Editing an antibody Fv against a Bacteroidota ATPase

The starting design is an antibody Fv that sits across two stretches of a Bacteroidota ATPase, with its light chain mostly on one and its heavy chain mostly on the other. The target sequence may be just one domain of the protein. Every structure and every verdict on binding here is computed, not measured.

Target: MKFNFKKVTTLAIALFAISSIKAQSAEITDSVLVNGNCGMCKSAIEKSAKEAGASYASWDKKTKVLNLKFDPATTSQEQIEKKVAARGYDTQNFKATDEAYEKLSACCHYDRKSTIFEKQ

Starting design: VH: QVQLVQSGAEVKKPGASVKVSCKASGYTFTEYPMHWVRQAPGQRLEWMGDISPSNGGTGYNQKFKGRVTITRDTSASTAYMELSSLRSEDTAVYYCARWDDTYFDSWGQGTLVTVSS VL: DIVMTQSPLSLPVTPGEPASISCRSRQSLLLSDGDSLLAWYLQKPGQSPQLLIYKASNRFSGVPDRFSGSGSGTDFTLKISRVEAEDVGVYYCFQSYDPPPTFGGGTKLEIK

Here is the predicted structure of the unmutated complex.
């Protein structure tokens, strides 16, 4: 019996295509409220989110919304929020320690009694 | 026109305290954070801390933890910086500076504090 | 704290010639909107600092157009297209990306 070269080539192409499709579907888009005031808050919040594994992080100082993209196999909204809170910024589900908050500059001393999280 | 006018030069002995004032005019004092930055002779500018004049909230550089206190009097449109337990290394020009989102847009004239025995 | 490193430390320049000052940040200063939180200040002899450039490339109000800033992330440059005698002083880069805000070591521009 001779092996059919066309059949082997077709199988290899299909395997590569399957692998490519699977890799592209891994990231999810998410958002969470994060308190803060200014452009320096924006940089600290976004940096912390990326250090926690977000591939995209954009915080809007007017809406307080942190927009995220991440691979749920490598990180989570919870891990990202905890990292942001550890830097001093209260998030929707995790509060910064008083020590971390107090280390922020005054422009980043957002109102911790704010009701932005009560929208939920 | 924004102006920040600081109190005059001071000479202090080691272990004393100094309180520098910064009177703001030409804008609504409560709308902009006020920062304090010092410059020792021949050295770079060094951020000390800041205050939100509307609520009195402060932030400090950990280098100065426990020695620096920043306050304000909103009725006088004036911020204050007090540095305690002075050392000869604290000899510097002390500046107040108005913060606008990501930068200082106006500076006081500076206050020379000399610490010598 | 983000370390800011400037070069050169001293820059003698002939009047009318260009000048270029470098600033490096140990960490990226880049925001999601493409802005970098890097400012340039000039401290003229005996004066308070004054803002020249914010967000790496924007001239502050009243700053002459011979001053320009460039760079993004970690590497930044301040250029003066034609140095004038009034440009003498110490130039500082400044980051407001991560508290505490920090300054570079300074570059002393002098006329030779």
């Amino acid at each position: 019996m001779k092996f059919n070269f066309k059949k082997v080539t077709t199988l290899a192409i299909a395997l590569f295509a399957i692998s490519s499709i699977k890799a592209q579907s891994a990231e999810i888009t998410d958002s969470v409220l994060v308190n803060g005031n200014c452009g320096m808050c924006k940089s600290a919040i976004e940096k912390s989110a990326k250090e926690a594994g977000a591939s995209y992080a954009s915080w809007d100082k007017k809406t307080k919304v942190l927009n995220l993209k991440f691979d749920p196999a490598t990180t989570s909204q919870e891990q990202i929020e905890k990292k942001v809170a550890a830097r001093g910024y209260d998030t929707q589900n995790f509060k910064a320690t008083d020590e971390a908050y107090e280390k922020l500059s005054a422009c980043c001393h957002y109102d911790r009694k704010s009701t932005i999280f009560e929208k939920q | 026109q924004v102006q920040l006018v600081q109190s005059g030069a001071e000479v202090k002995k080691p272990g004393a305290s100094v309180k520098v004032s910064c009177k703001a005019s030409g804008y609504t004092f409560t709308e902009y954070p006020m920062h304090w930055v010092r410059q020792a002779p021949g050295q770079r500018l060094e951020w000390m801390g800041d205050i939100s004049p509307s609520n009195g909230g402060t932030g400090y550089n950990q280098k100065f933890k426990g020695r620096v206190t920043i306050t304000r009097d909103t009725s006088a449109s004036t911020a204050y910086m007090e540095l305690s337990s002075l050392r000869s290394e604290d000899t510097a020009v002390y500046y107040c500076a108005r913060w606008d989102d990501t930068y200082f847009d106006s500076w006081g004239q500076g206050t020379l504090v000399t610490v010598s025995s | 704290d983000i370390v800011m490193t400037q070069s050169p430390l001293s820059l003698p320049v002939t009047p009318g010639e260009p000048a270029s000052i470098s600033c490096r940040s140990r960490q990226s200063l880049l925001l999601s909107d493409g802005d970098s939180l890097l400012a340039w200040y000039l401290q003229k002899p005996g004066q308070s600092p004054q803002l020249l450039i914010y967000k790496a490339s924007n001239r502050f109000s009243g700053v002459p157009d011979r001053f320009s800033g460039s760079g993004s992330g970690t590497d930044f440059t301040l250029k003066i297209s034609r140095v004038e005698a009034e440009d003498v002083g110490v130039y500082y880069c400044f980051q407001s990306y991560d508290p505490p805000p920090t300054f570079g070591g300074g570059t002393k521009l002098e006329i030779k």

Numbering runs sequentially along each chain, with no antibody scheme. The light chain covers the target helix bearing M40, K42, S43, E46 and K47 and reaches target S58 on a strand. The heavy chain meets target S105, A106, C107 and H109, while its CDR-H3 extends to target G39, M40 and K61.

The first mutant is light D98->E + light P99->W, both in CDR-L3. The aspartate forms salt bridges with target K47 and R87, and the proline rests on target M40. The pair is predicted to be helpful, and it becomes the best design so far. Light E98 keeps only the K47 bridge, but light W99 spreads over target M40, S105, C107 and C108 and hydrogen bonds to S105. Light S96 also settles against M40. A large ring spanning both stretches of the target is a plausible source of the gain, though neither edit is tested alone.

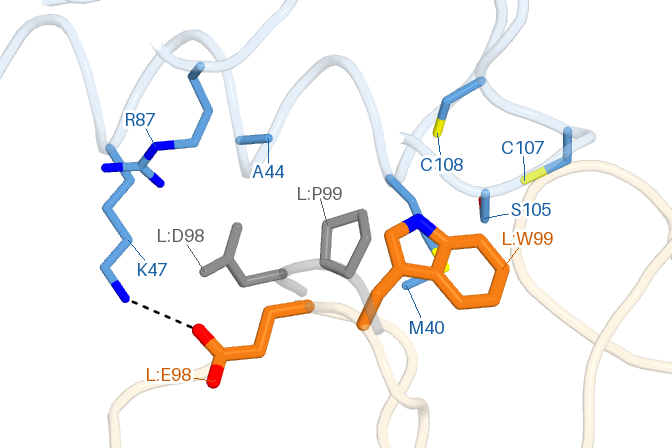
Light P99->W + light D98->E near target M40, K47, R87, S105, C107 and C108, with old side chains gray, new ones orange and target residues blue. These views use one predicted model apiece and draw its polar contacts as dashes; some don't hold up in repeat predictions, and the text doesn't count them.

Next is heavy D50->H + light S32->V. Heavy D50, in CDR-H2, lies against target S105 and A106 and hydrogen bonds to the A106 backbone. Light S32, in CDR-L1, hydrogen bonds to target K42, E46 and S58. This mutant is predicted to bind far worse and is dropped. It has no reliable pose to inspect, but valine lacks the serine hydroxyl and histidine is a poor stand-in for a carboxylate, so either edit could be responsible.

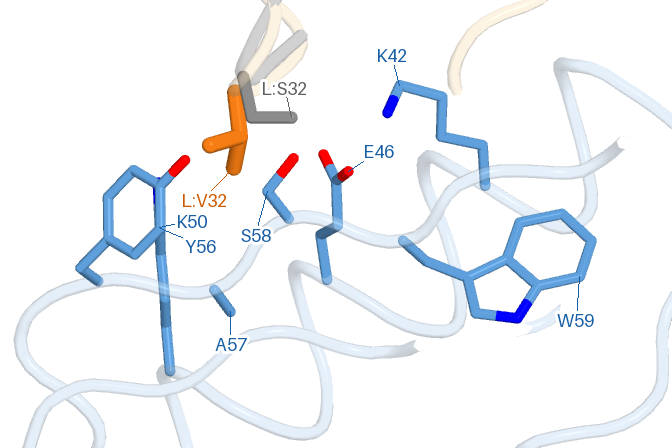
Light S32->V laid onto the earlier design's pose, near target K42, E46 and S58.

Light L31->N + light D33->Y changes both neighbors of that serine. The leucine leans on target K42 and S43, while the aspartate only grazes K42. The pair comes out far behind in the prediction, and the model cannot place it with confidence. Asparagine may give up useful nonpolar contact, and tyrosine puts a bulky ring where a small acid sat beside a lysine.

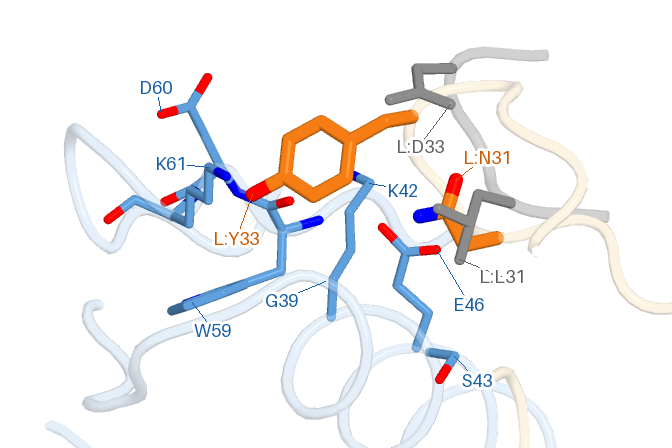
Light D33->Y + light L31->N laid onto the earlier design's pose, near target K42, S43 and E46.

Light L31->V + light S96->G shrinks the same leucine, along with the CDR-L3 serine that touches target M40. This is predicted to stabilize the complex, so both edits carry forward. Light V31 still covers target K42 and S43, light G96 makes little contact with M40, and light D33 now presses against K42. Smaller residues may let the loops seat more closely, with valine preserving the nonpolar character that asparagine lacks.

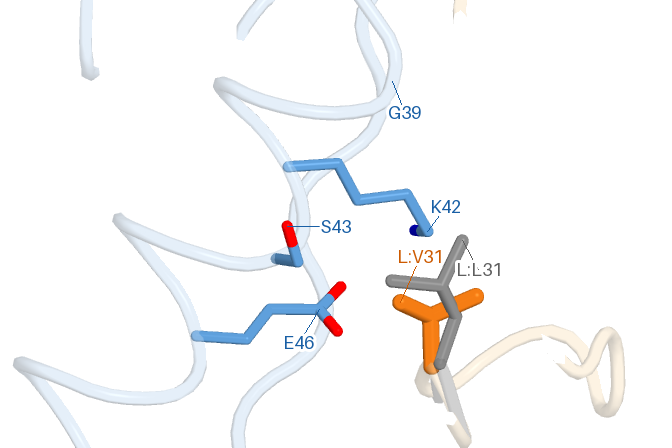
Light L31->V beside target G39, K42, S43 and E46.

Heavy G59->T + light G96->K replaces two glycines, the heavy one brushing target S105 and A106 and the light one brushing target M40. The change is expected to hurt badly and is not kept. No dependable pose emerges. My guess is that a long, charged lysine fits poorly next to the methionine, although the branched threonine could contribute.

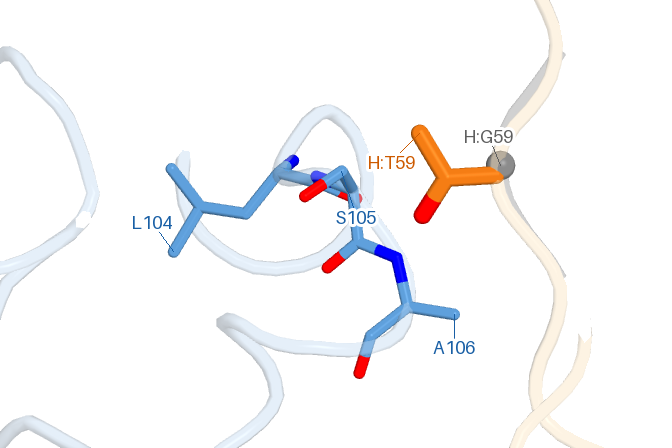
Heavy G59->T laid onto the earlier design's pose, beside target L104, S105 and A106.

In light S32->N + light D33->G, the edits fall on the serine bonded to target K42, E46 and S58 and the aspartate resting on K42. The prediction puts this mutant far behind. Light N32 keeps the backbone hydrogen bond to E46 and finds a new one to target Y56, but the serine's other bonds vanish, and light G33 has no lasting contact. Being polar is apparently not enough at light 32, though losing the neighboring acid may matter too.

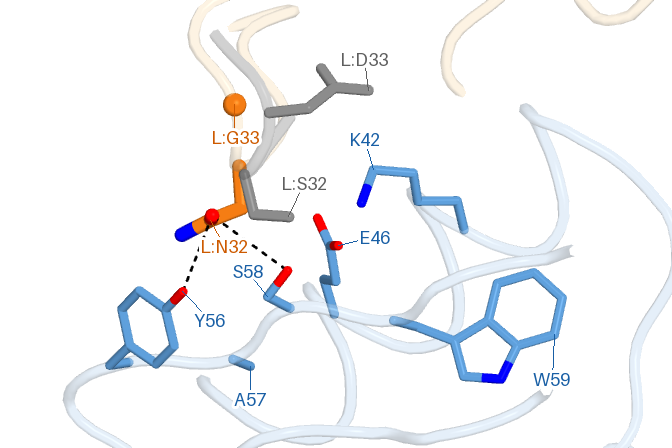
Light S32->N + light D33->G near target K42, E46, Y56 and S58.

Heavy D50->Y + light W99->Y puts tyrosines in place of the acid bonded to the target A106 backbone and the tryptophan spanning target M40, S105, C107 and C108. It is predicted to be very harmful, with no trustworthy pose. The light edit at least keeps an aromatic ring, so I suspect the heavy one, which adds bulk and removes the carboxylate.

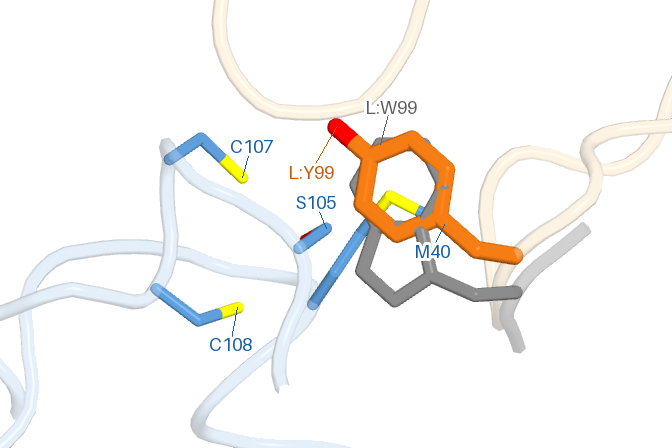
Light W99->Y with target M40, S105, C107 and C108.

Heavy D50->G + light G96->S strips the side chain from that same acid and restores serine at the glycine skimming target M40. Predicted binding is far worse. Heavy G50 loses the A106 bond, and light S96 sits on M40 again. Heavy N55 gains a bond to the target H109 backbone, but light Q27 loses one to target K47 and light D33 leaves target K42. Since earlier best designs carry light S96, the missing acid is the likelier cause. If so, bulk is not the only problem at heavy 50.

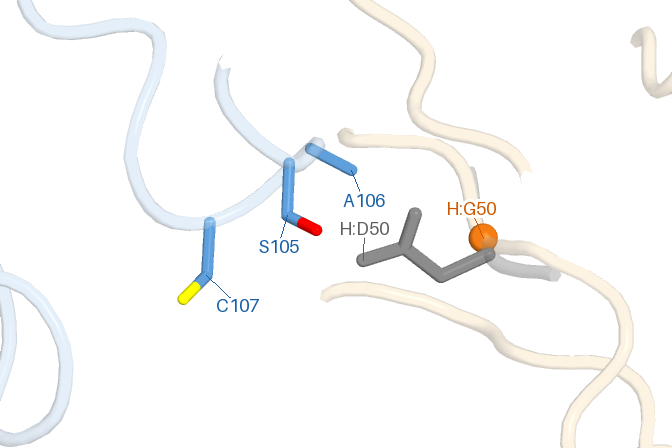
Heavy D50->G beside target S105, A106 and C107.

The next mutant is heavy S52->D + heavy S54->K + light W99->T. Heavy S52 just reaches target A106, heavy S54 has no consistent contact, and light W99 covers target M40, S105, C107 and C108. The set is predicted to be harmless but no improvement, so it is left aside. Heavy D52 now rests on A106, heavy D50 gains contact with S105, heavy K54 stays clear, and light T99 touches only S105. Either the tryptophan matters less than its footprint suggests, or the new heavy contacts compensate.

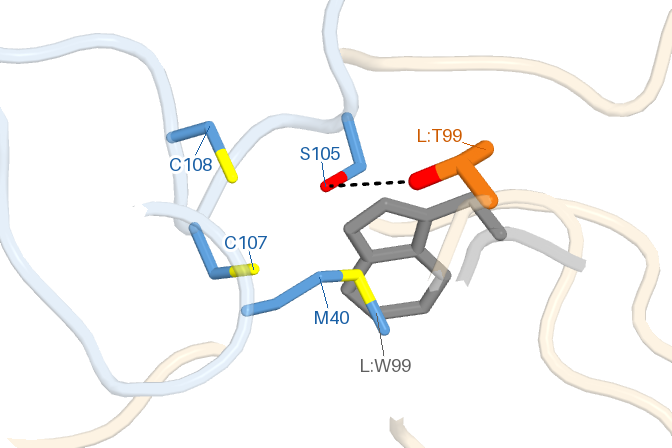
Light W99->T with target M40, S105, C107 and C108.

Heavy I51->P + light G96->L alters residues in only faint contact with target A106 and M40, respectively. The mutant comes out behind in the prediction. Yet heavy P51 and P33 now meet A106, heavy D50 meets target S105, heavy S52 bonds to the target L104 backbone, and light L96 meets M40, while light Q27 loses its bond to target K47. The contacts do not explain the drop well. Proline may strain the strand leading into CDR-H2, or leucine may crowd the methionine.

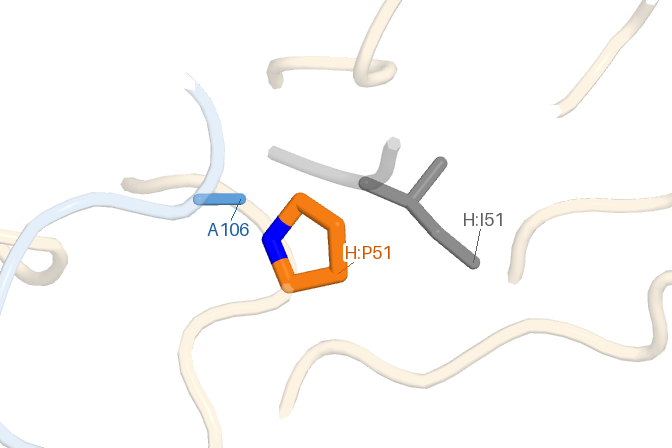
Heavy I51->P next to target A106.

Heavy D50->Y + light Y97->P pairs the tyrosine substitution at the A106-bonded acid with an edit in CDR-L3, where light Y97 lies on target S43 and bonds to it through the backbone. This is predicted to destabilize the complex severely, and the pose is uncertain. The result fits a need for an acid at heavy 50, but proline also removes a backbone NH and restricts the light loop.

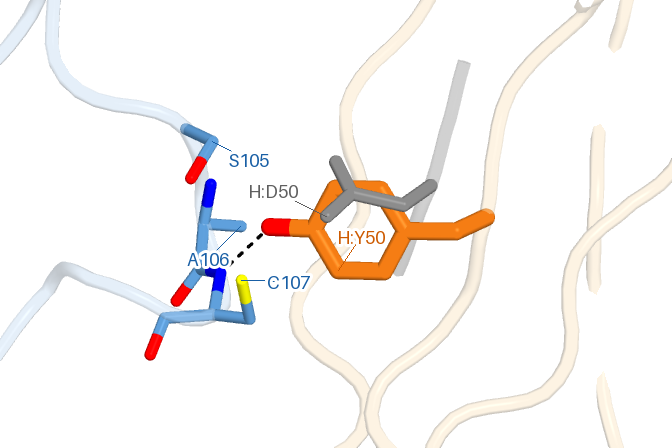
Heavy D50->Y beside target S105, A106 and C107.

Heavy G59->N + heavy D101->E changes the glycine near target S105 and A106 and the CDR-H3 acid that bonds to the target G39 backbone and pairs with target K61. The prediction comes out about level, and the best design so far stands. Heavy N59 contacts target L104 and S105, and heavy E101 keeps both polar interactions while adding contact with target C38. Either acid seems to serve, and heavy 59 evidently can hold a side chain.

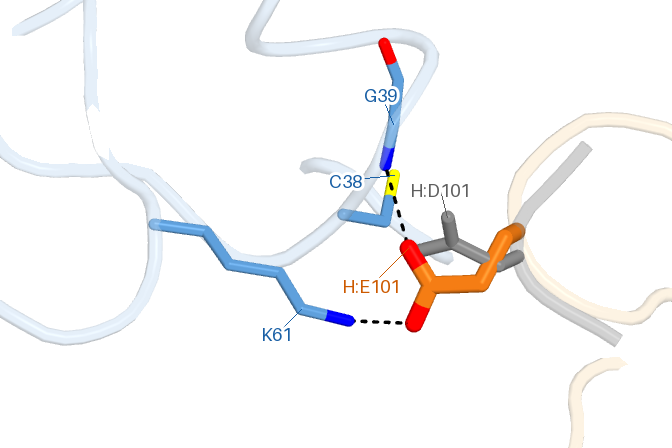
Heavy D101->E with target C38, G39 and K61.

Heavy P33->V + light L38->V edits a CDR-H1 proline resting on target C107 and a CDR-L1 leucine with no regular target contact. The pair is expected to help and becomes the best design so far. Heavy V33 stays on C107, light V38 remains off the target, and heavy D50 picks up contact with target S105. So small a shift explains little. Valine may suit the nonpolar cysteine better, or either edit may adjust how the loops sit.

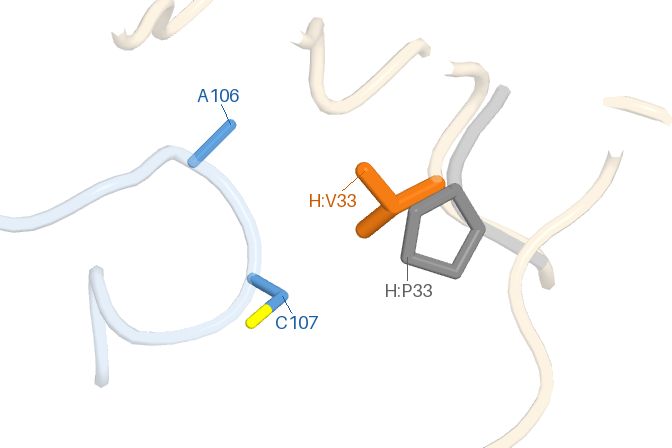
Heavy P33->V against target A106 and C107.

Heavy D101->Y + light Y97->H swaps the acid that engages target G39 and K61 and the tyrosine on target S43. The mutant is predicted to bind much worse. Light H97 preserves the S43 contacts, whereas heavy Y101 lies against target C38, G39 and K61 with neither hydrogen bond nor salt bridge. Light P101 gains contact with target M40, but heavy D50, light Q27 and light D33 lose their holds on target S105, K47 and K42, respectively. As glutamate is tolerated at heavy 101, the lost charge is my main suspect.

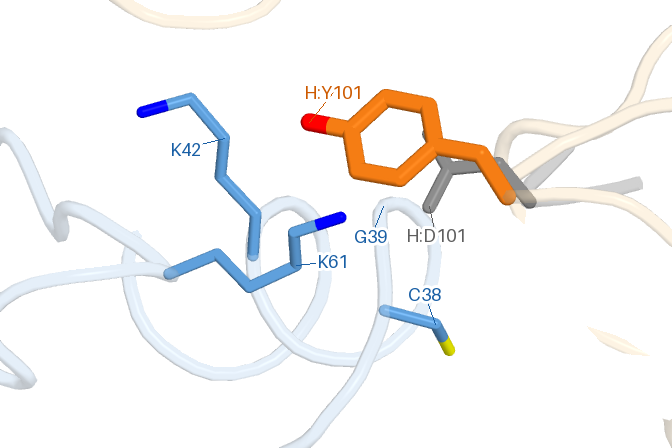
Heavy D101->Y near target C38, G39, K42 and K61.

Heavy T58->N + light S32->M changes a threonine now only skirting target L104, A106 and H109, plus the serine bonded to target K42, E46 and S58. It is predicted to be very harmful. Heavy N58 is just as peripheral as the threonine. Light M32 lies on target Y56 and S58 and retains only the backbone bond to E46. Nonpolar contact seems a poor trade for the hydroxyl's bonds.

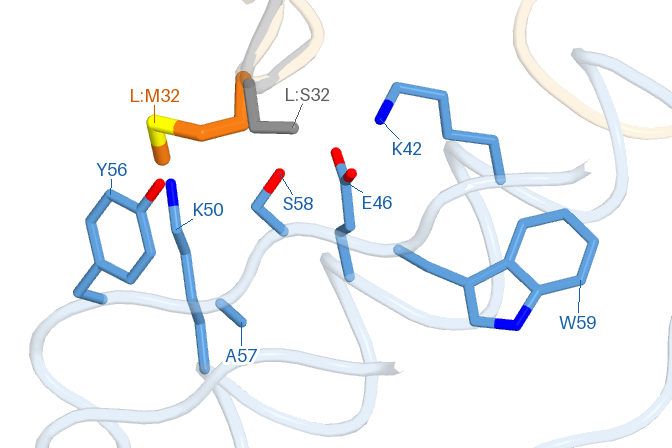
Light S32->M near target K42, E46, Y56 and S58.

Then comes heavy D50->E + heavy G57->F + light Y97->F. The aspartate touches target S105 and bonds to the A106 backbone, the glycine hardly reaches target A106 and H109, and the tyrosine sits on target S43. This mutant comes out ahead in the prediction, and all its edits are kept. Heavy E50 and light F97 preserve the old contacts, while heavy F57 covers target E102, A106 and H109. Light W99 gives up target C107, C108 and its S105 hydrogen bond. The new ring probably supplies the gain by covering surface that glycine leaves bare, though it is not isolated.

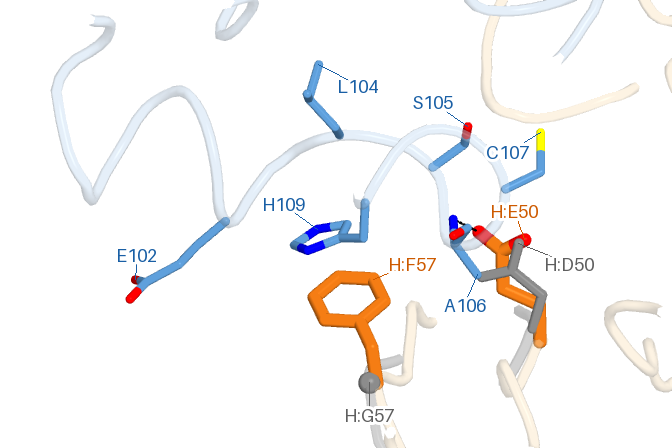
Heavy D50->E + heavy G57->F near target E102, S105, A106 and H109.

Heavy F57->R + light S32->V replaces that ring on target E102, A106 and H109 and the serine bonded to target K42, E46 and S58. The pair is expected to hurt greatly and is discarded. Heavy R57 forms a salt bridge with E102 and a hydrogen bond to H109 but leaves A106. Light V32 touches target E46, Y56 and S58 without any hydrogen bonds, and light D33 slips off K42. Every mutant lacking light S32 falls far behind, which points to the valine, although the arginine cannot be cleared.

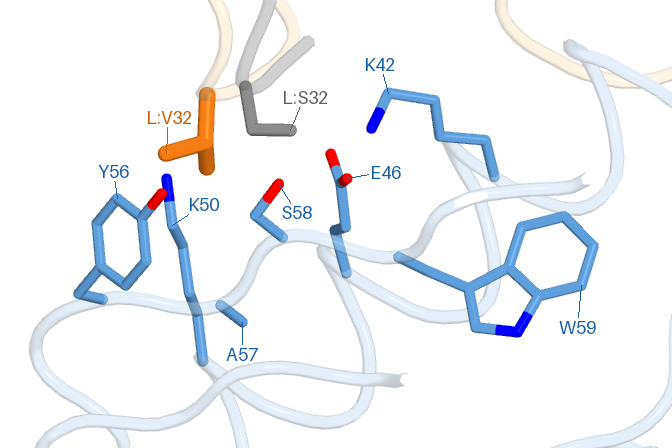
Light S32->V near target K42, E46, Y56 and S58.

The best design overall carries heavy P33->V + D50->E + G57->F and light L31->V + L38->V + S96->G + Y97->F + D98->E + P99->W. It is predicted to bind far better than the start, with a confidently modelled interface.

Final design: VH: QVQLVQSGAEVKKPGASVKVSCKASGYTFTEYVMHWVRQAPGQRLEWMGEISPSNGFTGYNQKFKGRVTITRDTSASTAYMELSSLRSEDTAVYYCARWDDTYFDSWGQGTLVTVSS VL: DIVMTQSPLSLPVTPGEPASISCRSRQSLLVSDGDSLVAWYLQKPGQSPQLLIYKASNRFSGVPDRFSGSGSGTDFTLKISRVEAEDVGVYYCFQGFEWPPTFGGGTKLEIK

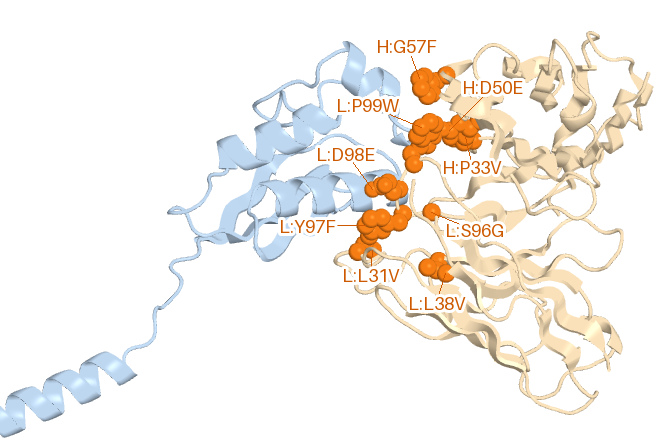
The whole final complex, with the target pale blue, the binder pale orange and side chains that differ from the start as orange spheres.

For this target, the predictions most consistently favor a serine at light 32 bonding to target K42, E46 and S58, an acid at heavy 50 for the target A106 backbone, and an acid at heavy 101 for target G39 and K61. Aspartate or glutamate appears acceptable at both heavy positions. An acid at light 98 pairs with target K47 in every best design, though its removal is untested.

Around those polar contacts, the predictions favor valine at light 31 on target K42 and S43, valine at heavy 33 on target A106 and C107, phenylalanine at heavy 57 on target E102, A106 and H109, and an aromatic ring at light 97 on target S43. Tryptophan at light 99 suits target M40 and S105 but may be replaceable. They disfavor replacing light S32 or light D33, giving up either heavy-chain acid, putting long side chains at light 96, and introducing proline at heavy 51 or light 97. Since every mutant combines edits, each of these preferences is an inference, strongest where it recurs with different partners.